# Nanobody design against the flagellar protein FliL

The target is the flagellar protein FliL from Nitrospirota.

Target sequence: MKIFFKRTGGLAAISLSVTLDTDALPAEDSRRLQNLINAVSFFNQPDSLRSAKPGADLFHYEIKAEVEGRIKTIEIDESVVPDIFRPLLDHLIELARVKKK

Starting nanobody, numbered sequentially along the chain: EVQLVESGGGLVQAGGFLRLSCELRGSTVSDYFTAWFRQAPGKEREFVAGMNSKGKTREFVKGRFTISRDNAKSTVYLQMSSLKPEDTAIYFCARDDLDDGGPSAYDYDYWGRGTQVTVSS

Predicted structure:
Amino acid sequence: MKIFFKRTGGLAAISLSVTLDTDALPAEDSRRLQNLINAVSFFNQPDSLRSAKPGADLFHYEIKAEVEGRIKTIEIDESVVPDIFRPLLDHLIELARVKKK
Amino acid sequence: EVQLVESGGGLVQAGGFLRLSCELRGSTVSDYFTAWFRQAPGKEREFVAGMNSKGKTREFVKGRFTISRDNAKSTVYLQMSSLKPEDTAIYFCARDDLDDGGPSAYDYDYWGRGTQVTVSS
């Protein structure tokens, strides 16, 4: 499974991103990412979850997943992030921050 | 070693005022994003207000809570006004070394131990 994550926006317009390949990860880390992707039913979600009322300092999320040749990108505005997405987004933020440091 | 020390919490009546302080020891406040989070019983930590290295602010309790800083004292303040019982929580100071100011607790590298704010009706 290949995952691309990007967060944009905020006060400084700083981009935070990570690219992951679960085949290149330890088995425990690979299972955790697979479980998080399955928990949100990623391939059954809308492609875009947009706020009707955007803010000037609003964060925006992009998640691209490739699983067994299936490719999907989901875009989400911070203000409308579903609760079920929080564990996945939090983990991707954590990984992207480790890479950026 | 970087340490964040919160103070100024306490018991206050609804409609009251309180100022929280966060002293950054072992670092300057002007280099990073410094934020206030709060955690009510049984809830996750939530972003309240923050300020980036350039002094730009993000405040989620608009009109009631204001963030400011004093670079000479290495201190960040949260001025709380028109307090309500639902503002009752432990208030934490946090620092984001990337100066990004994200809304998630996972965006922050250093945390204080928190200061209790209790607002009585």
């Amino acid at each position: 499974m290949k995952i691309f994550f990007k967060r944009t926006g905020g006060l400084a317009a700083i981009s935070l991103s990570v690219t992951l390949d679960t085949d290149a990860l330890p088995a425990e880390d690979s299972r955790r990412l697979q479980n998080l992707i399955n928990a949100v039913s990623f391939f059954n979600q809308p492609d875009s979850l947009r706020s009707a009322k955007p803010g000037a300092d609003l964060f925006h999320y992009e998640i691209k997943a490739e699983v067994e040749g299936r490719i999907k990108t989901i875009e989400i505005d911070e203000s409308v992030v579903p609760d079920i997405f929080r564990p996945l987004l939090d983990h991707l933020i954590e990984l992207a921050r480790v890479k950026k440091k | 070693e970087v340490q964040l020390v919160e103070s100024g919490g306490g018991l206050v009546q609804a409609g009251g005022f309180l100022r929280l302080s966060c002293e950054l020891r072992g670092s300057t406040v002007s280099d990073y994003f410094t934020a206030w989070f709060r955690q009510a019983p049984g809830k996750e930590r939530e972003f309240v207000a923050g300020m980036n290295s350039k002094g730009k602010t993000r405040e989620f309790v608009k009109g009631r809570f204001t963030i400011s800083r004093d670079n000479a004292k290495s201190t960040v303040y949260l001025q709380m006004s028109s307090l309500k019982p639902e503002d009752t929580a432990i208030y934490f100071c946090a620092r984001d070394d990337l100066d990004d100011g994200g809304p998630s607790a996972y965006d922050y590298d250093y945390w204080g131990r928190g200061t209790q704010v209790t607002v009585s009706s």

All structures and effects on binding described here come from computation, not from experiment.

## CDR3 and the neighbouring loops

Step 1. If Leu98Gln + Gly102Leu is introduced, the prediction is a severe impairment of binding. In the parent sequence, the best design so far, binder Leu98 rests against target Arg97 and Lys100, while binder Gly102 only grazes target Arg7 and Phe59. The variant has no reliable modelled pose. Lost nonpolar contact or added bulk at a flexible glycine could be responsible.

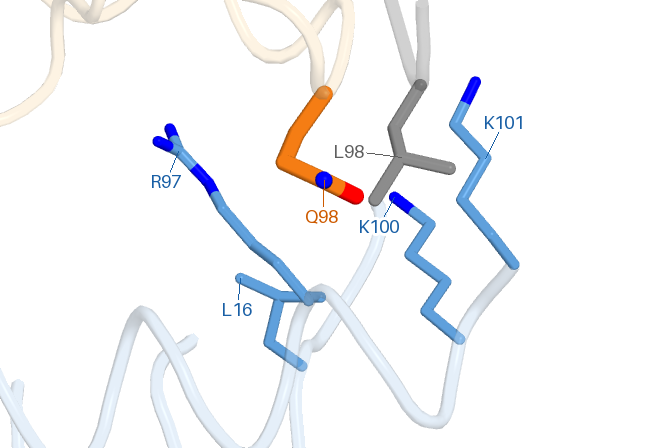
Leu98Gln near target Leu16, Arg97, Lys100 and Lys101, with the old side chain gray, the new one orange and target residues blue. In every panel, a dashed line is a polar contact in that particular model; the discussion ignores those that don't recur across predictions.

Step 2. With Lys56Arg + Tyr106His, the binder is predicted to bind about as tightly as before. Binder Arg56 packs against target Leu11, which the lysine hardly reached. Binder His106 keeps the tyrosine's contact with target Asp90 and adds packing and a hydrogen bond with target Glu94. These extra contacts bring no clear gain, so the parent sequence stays.

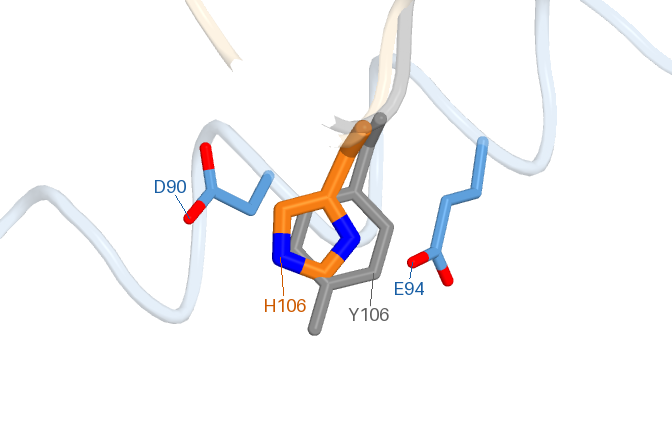
Tyr106His beside target Asp90 and Glu94.

Step 3. Phe33Leu + Asn52Arg is classified by the prediction as strongly affinity-reducing. Binder Phe33, in CDR1, lies against target Leu11, and binder Asn52, in CDR2, just brushes the same residue. No dependable pose emerges. A smaller hydrophobic group and a long charged neighbour may make a poorer seat for the target leucine.

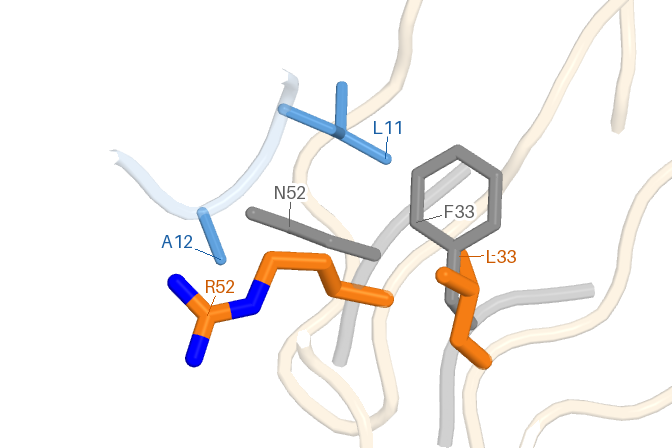
Phe33Leu + Asn52Arg near target Leu11 and Ala12.

Step 4. For predicted binding to the target, Lys56Arg + Pro103Ile is beneficial. Binder Arg56 packs against target Leu11 and forms a salt bridge with target Asp57. Binder Ile103 retains the proline's contact with target Glu78 but not with Phe59.

Nearby, binder Arg58 exchanges its packing on target Phe59 for a salt bridge with Glu78. Binder Asn52 settles against target Leu11, and binder Asp100 gains a backbone hydrogen bond to that leucine. Removing the rigid proline may let the loops adjust, although neither change is tested alone. Both enter the parent sequence.

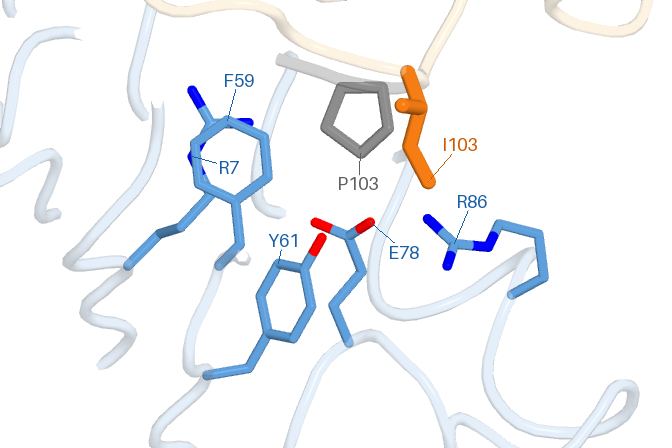
Pro103Ile among target Arg7, Phe59, Tyr61, Glu78 and Arg86.

## CDR3 at the hydrophobic patch and the helix

Step 5. On this prediction, Asp100Ile + Tyr106His would make binding stronger. Binder Ile100 keeps the aspartate's contacts with target Ile14 and Phe59, but gives up a salt bridge to Arg7, hydrogen bonds to the Leu11 and Ala12 backbone, and packing on Ala12. Binder His106 adds a hydrogen bond to target Glu94. Elsewhere, binder Leu98 gains contact with target Lys101, and binder Asn52 loses its packing on target Leu11.

Burying a carboxylate means stripping away its water, so isoleucine plausibly suits this hydrophobic patch better. The contributions of the two changes remain unseparated, and both are carried forward.

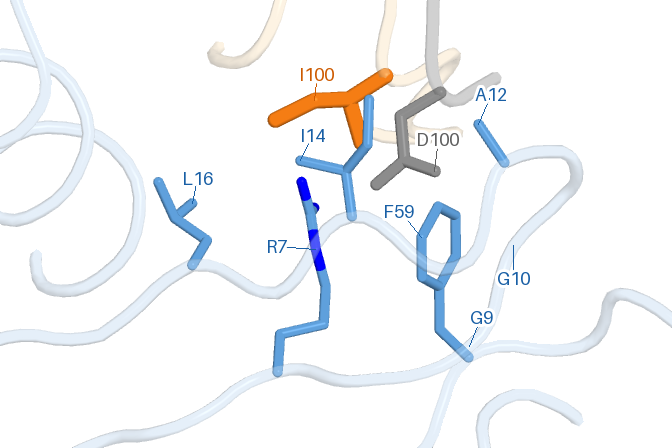
Asp100Ile among target Arg7, Ala12, Ile14, Leu16 and Phe59.

Step 6. Leu98Met probably leaves the binder holding the target far less tightly, according to the model. Binder Met98 still touches target Arg97 and Lys100 and newly reaches Leu16, but it loses Lys101. Binder Arg58 also trades packing on target Leu11 for a hydrogen bond to the Asp57 backbone. Since both side chains are nonpolar, leucine's branched shape seems to matter. The parent sequence keeps it.

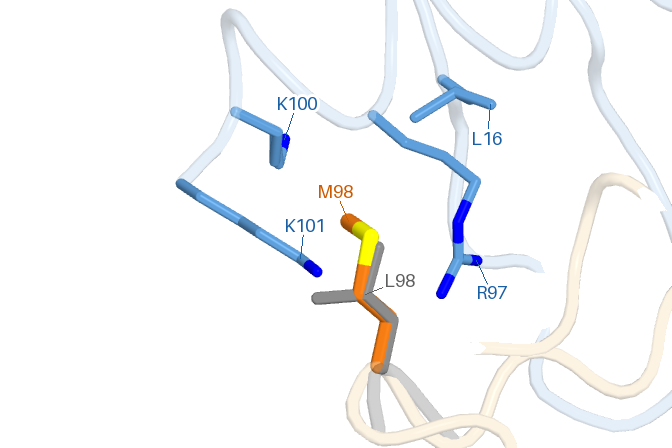
Leu98Met near target Leu16, Arg97, Lys100 and Lys101.

Step 7. If Ser104Asp + Asp109Tyr is introduced, the expected result is greatly impaired binding. Binder Ser104 hydrogen-bonds to target Asp90, and binder Asp109 forms salt bridges with target Arg97 and Lys101. The variant cannot be placed with confidence. One change would set two acids side by side and the other removes a complementary charge, so either could do the harm.

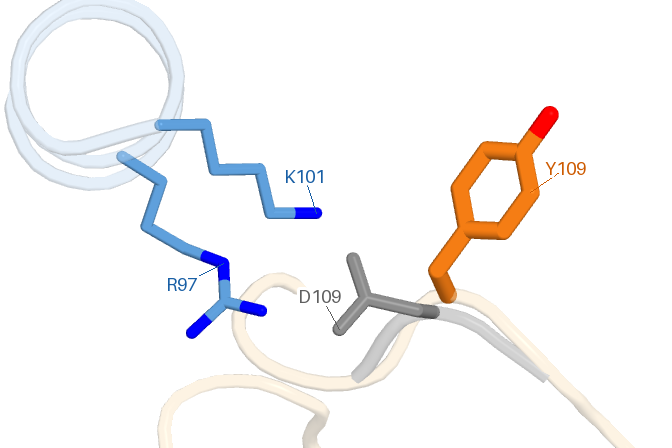
Asp109Tyr near target Arg97 and Lys101, with the variant laid onto the parent's pose.

Step 8. With Asp97Glu + Asp99Val, the binder appears in the model to bind much less tightly, and its placement becomes uncertain. Binder Asp97 makes only marginal contact with target Arg97, as does binder Asp99 with target Ile14. Such slight contacts do not explain the loss. The aspartates may help shape CDR3.

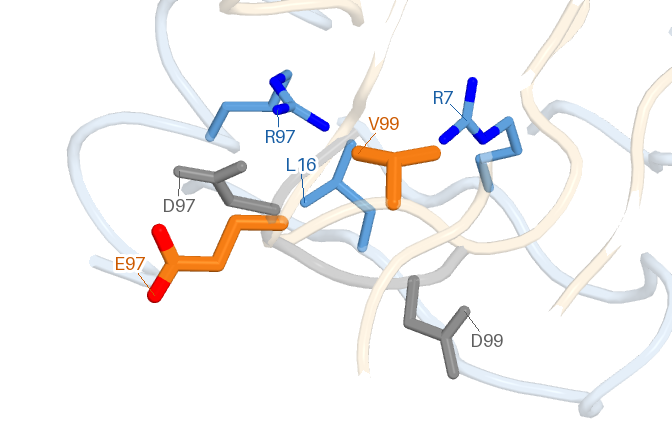
Asp97Glu + Asp99Val near target Arg7, Leu16 and Arg97, overlaid on the parent's pose.

Step 9. The computed classification of Ile100Val is strongly affinity-reducing. Binder Ile100 spans target Ile14 and Phe59, whereas valine, one carbon smaller, reaches only Ile14. Because this change is made alone, it suggests that a hydrophobic side chain here must be long enough to meet the aromatic ring. Isoleucine stays.

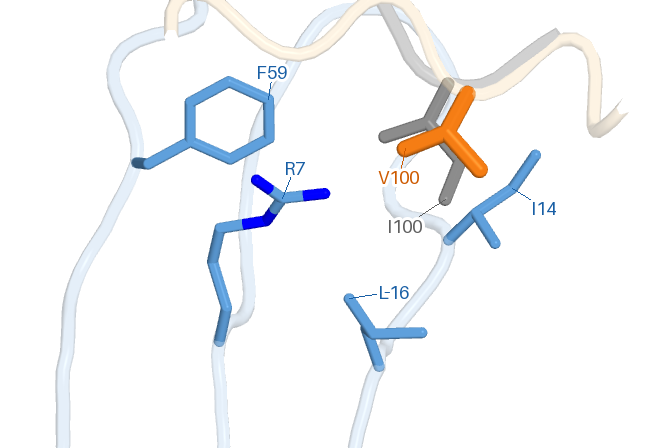
Ile100Val beside target Arg7, Ile14, Leu16 and Phe59.

Step 10. For binding to the target, His106Gly + Asp109Gln is predicted to be highly detrimental, and no trustworthy pose results. Glycine removes the binder side chain that lies against target Asp90 and Glu94 and hydrogen-bonds to the latter. Glutamine is polar but lacks the charge that pairs binder Asp109 with target Arg97 and Lys101. The grip on this helical face may weaken at both places.

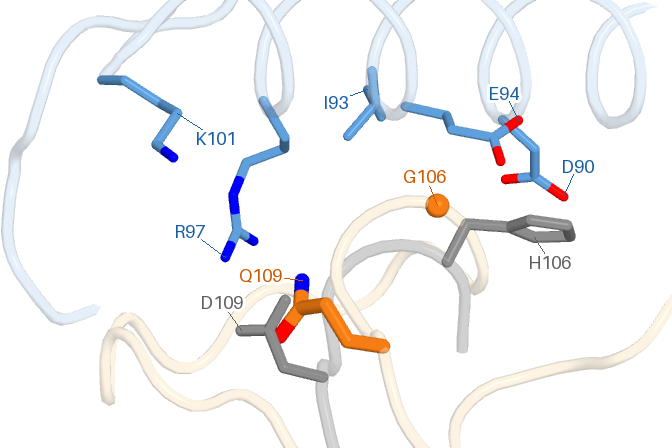
His106Gly + Asp109Gln along target Asp90, Ile93, Glu94, Arg97 and Lys101.

## Peripheral positions and the loop around Leu11

Step 11. On this prediction, Tyr108Phe would strengthen binding. The change removes only a hydroxyl group, and both residues make no more than glancing contact with target Arg97. The contacts therefore do not account for the gain, which may arise within the nanobody. Phe108 joins the parent sequence.

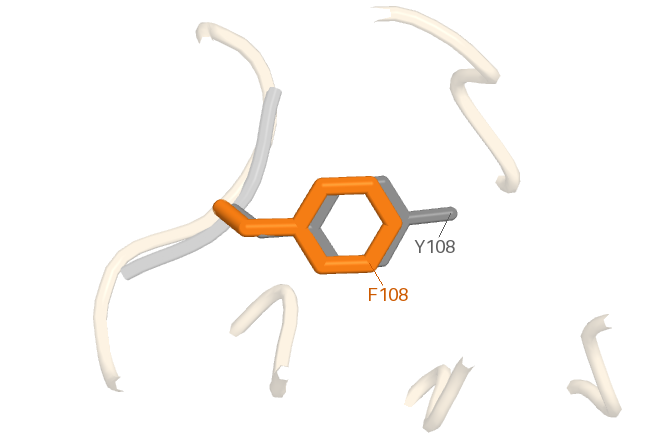
Tyr108Phe, with no target residue close enough to be drawn.

Step 12. Gly101Thr is predicted to leave the binder far more weakly bound, without a well-defined pose. Binder Gly101 scarcely meets target Phe59, so little direct contact is at stake. Glycine, however, permits backbone angles and close approaches that a branched threonine resists, and the loop may need that freedom next to binder Ile100.

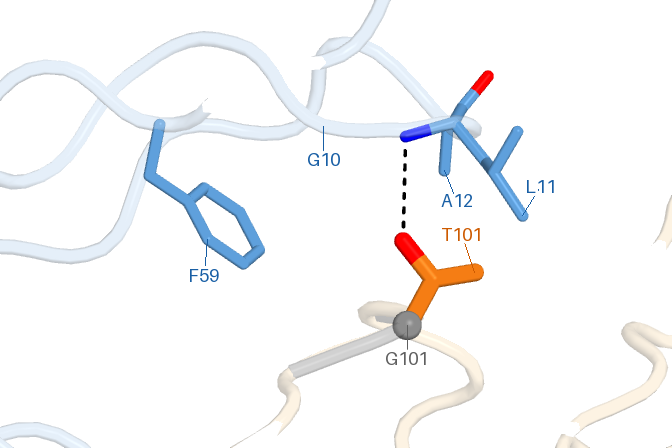
Gly101Thr near target Gly10, Leu11, Ala12 and Phe59.

## The basic face around Arg97

Step 13. If Thr57Ser + Leu98Asp is introduced, computed binding is severely impaired and the pose becomes unreliable. Binder Thr57 lies at the fringe of target Leu11, while binder Leu98 packs against target Arg97 and Lys101. An acid might seem a natural partner for these basic residues, but their long hydrocarbon stems also offer a nonpolar surface. Losing that packing is a plausible cause, though the serine may contribute.

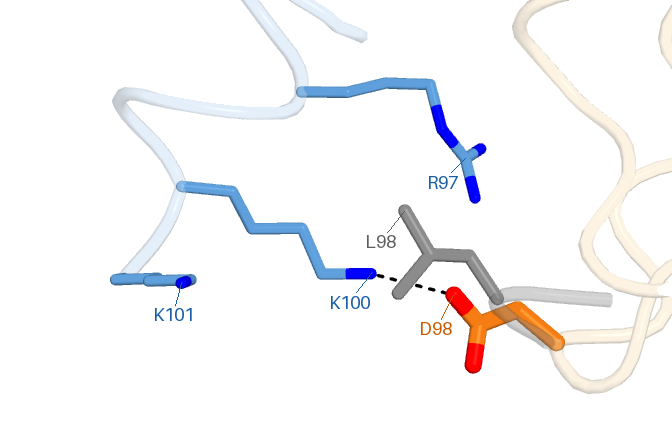
Leu98Asp near target Arg97, Lys100 and Lys101.

Step 14. With Leu98Asp + Ile100Asp, the binder is expected to bind far less tightly, and again no convincing pose is found. The changes remove the binder's hydrophobic contacts with target Arg97 and Lys101 and with target Ile14 and Phe59. Earlier designs accommodated Asp100, but this variant has five consecutive aspartates, which may repel one another and favor water over the target.

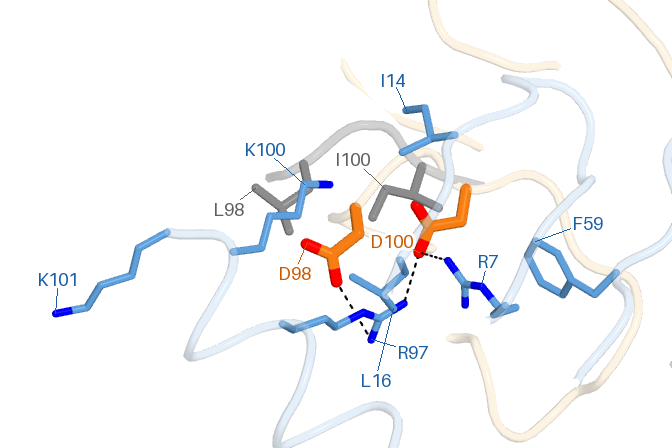
Leu98Asp + Ile100Asp among target Arg7, Ile14, Phe59, Arg97 and Lys101.

Step 15. Asp96His + Asp109Phe is classified as strongly affinity-reducing in the model, which cannot settle on a pose. Binder Asp96 and Asp109 both form salt bridges with target Arg97, and Asp109 also pairs with Lys101. Neither ring supplies a negative charge. Every replacement of Asp109 has fared badly, but always alongside another change, so its individual importance is an inference.

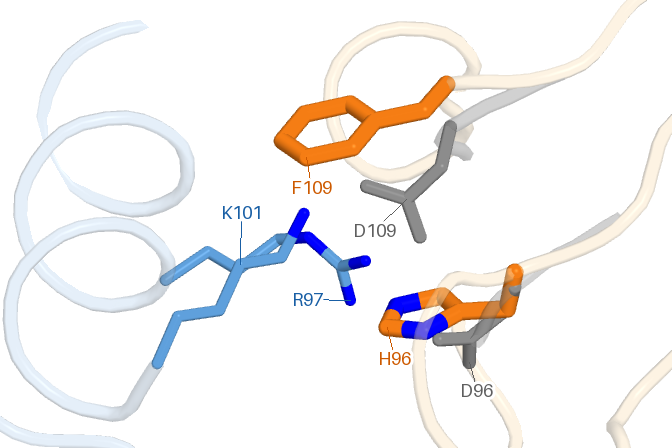
Asp96His + Asp109Phe near target Arg97 and Lys101, superimposed on the parent's pose.

Step 16. For predicted binding, Leu98Phe + Asp107Gly is very detrimental, with no credible pose. Binder Asp107 bridges target Arg7 and Arg97 through its charge and also makes a backbone hydrogen bond to Arg97. Glycine eliminates the charge and may loosen the loop. Phenylalanine could also be too bulky where binder Leu98 meets target Arg97 and Lys101.

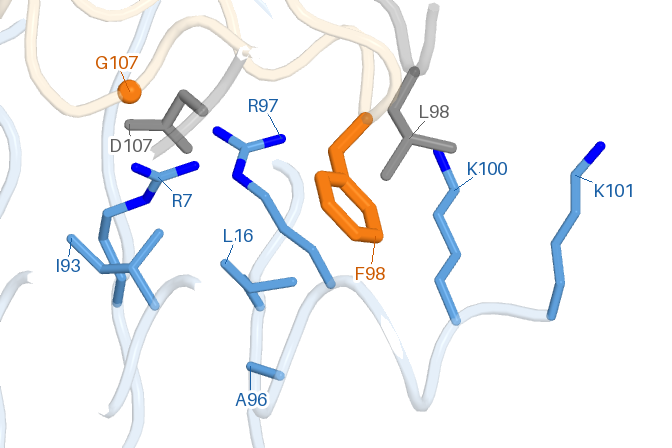
Leu98Phe + Asp107Gly among target Arg7, Leu16, Ile93, Arg97, Lys100 and Lys101.

Step 17. On this prediction, Phe108Asp would make binding much weaker and leave the pose in doubt. Binder Phe108 hardly touches target Arg97, so direct contacts offer no explanation. Tyrosine and phenylalanine are both accommodated here, which suggests that an aromatic ring supports the conformation of CDR3. The parent sequence is unchanged.

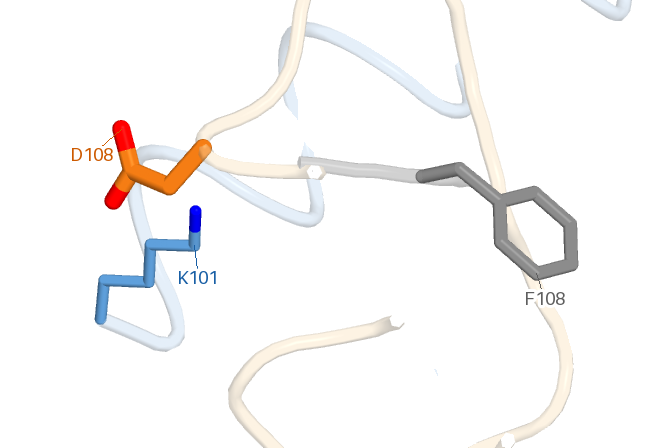
Phe108Asp near target Lys101, with the variant laid onto the parent's pose.

## What FliL wants from a binder

The best design is the one from step 11, carrying Lys56Arg + Asp100Ile + Pro103Ile + Tyr106His + Tyr108Phe. Its interface is modelled with confidence, and it is predicted to bind far better than the starting nanobody.

Final sequence: EVQLVESGGGLVQAGGFLRLSCELRGSTVSDYFTAWFRQAPGKEREFVAGMNSKGRTREFVKGRFTISRDNAKSTVYLQMSSLKPEDTAIYFCARDDLDIGGISAHDFDYWGRGTQVTVSS

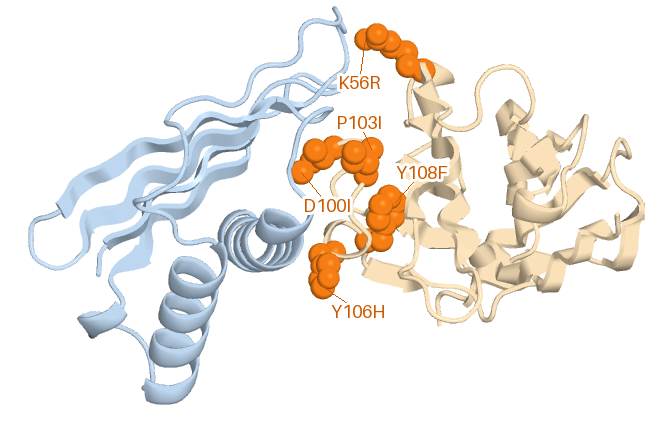
The final complex, with the target pale blue, the binder pale orange and side chains that differ from the start as orange spheres.

The predictions favor acids at binder positions 96, 107 and 109, which surround target Arg97 and extend to Arg7 and Lys101. They favor closely fitted hydrophobic side chains nearby: leucine at binder position 98 against target Arg97 and Lys101, and isoleucine at binder position 100 across target Ile14 and Phe59.

On the acidic part of the helix, the favored design offers hydrogen-bond donors, with binder Ser104 meeting target Asp90 and binder His106 meeting target Glu94. Binder Arg56 and Arg58 cover target Leu11 while pairing with target Asp57 and Glu78, respectively, and binder Ile103 also rests on Glu78.

The predictions argue against removing the CDR3 acids that face Arg97, replacing binder Leu98 even with methionine, or shortening binder Ile100 to valine. They also favor keeping glycine at binder position 101 and phenylalanine at 108, where side-chain choice matters despite very little contact with the target.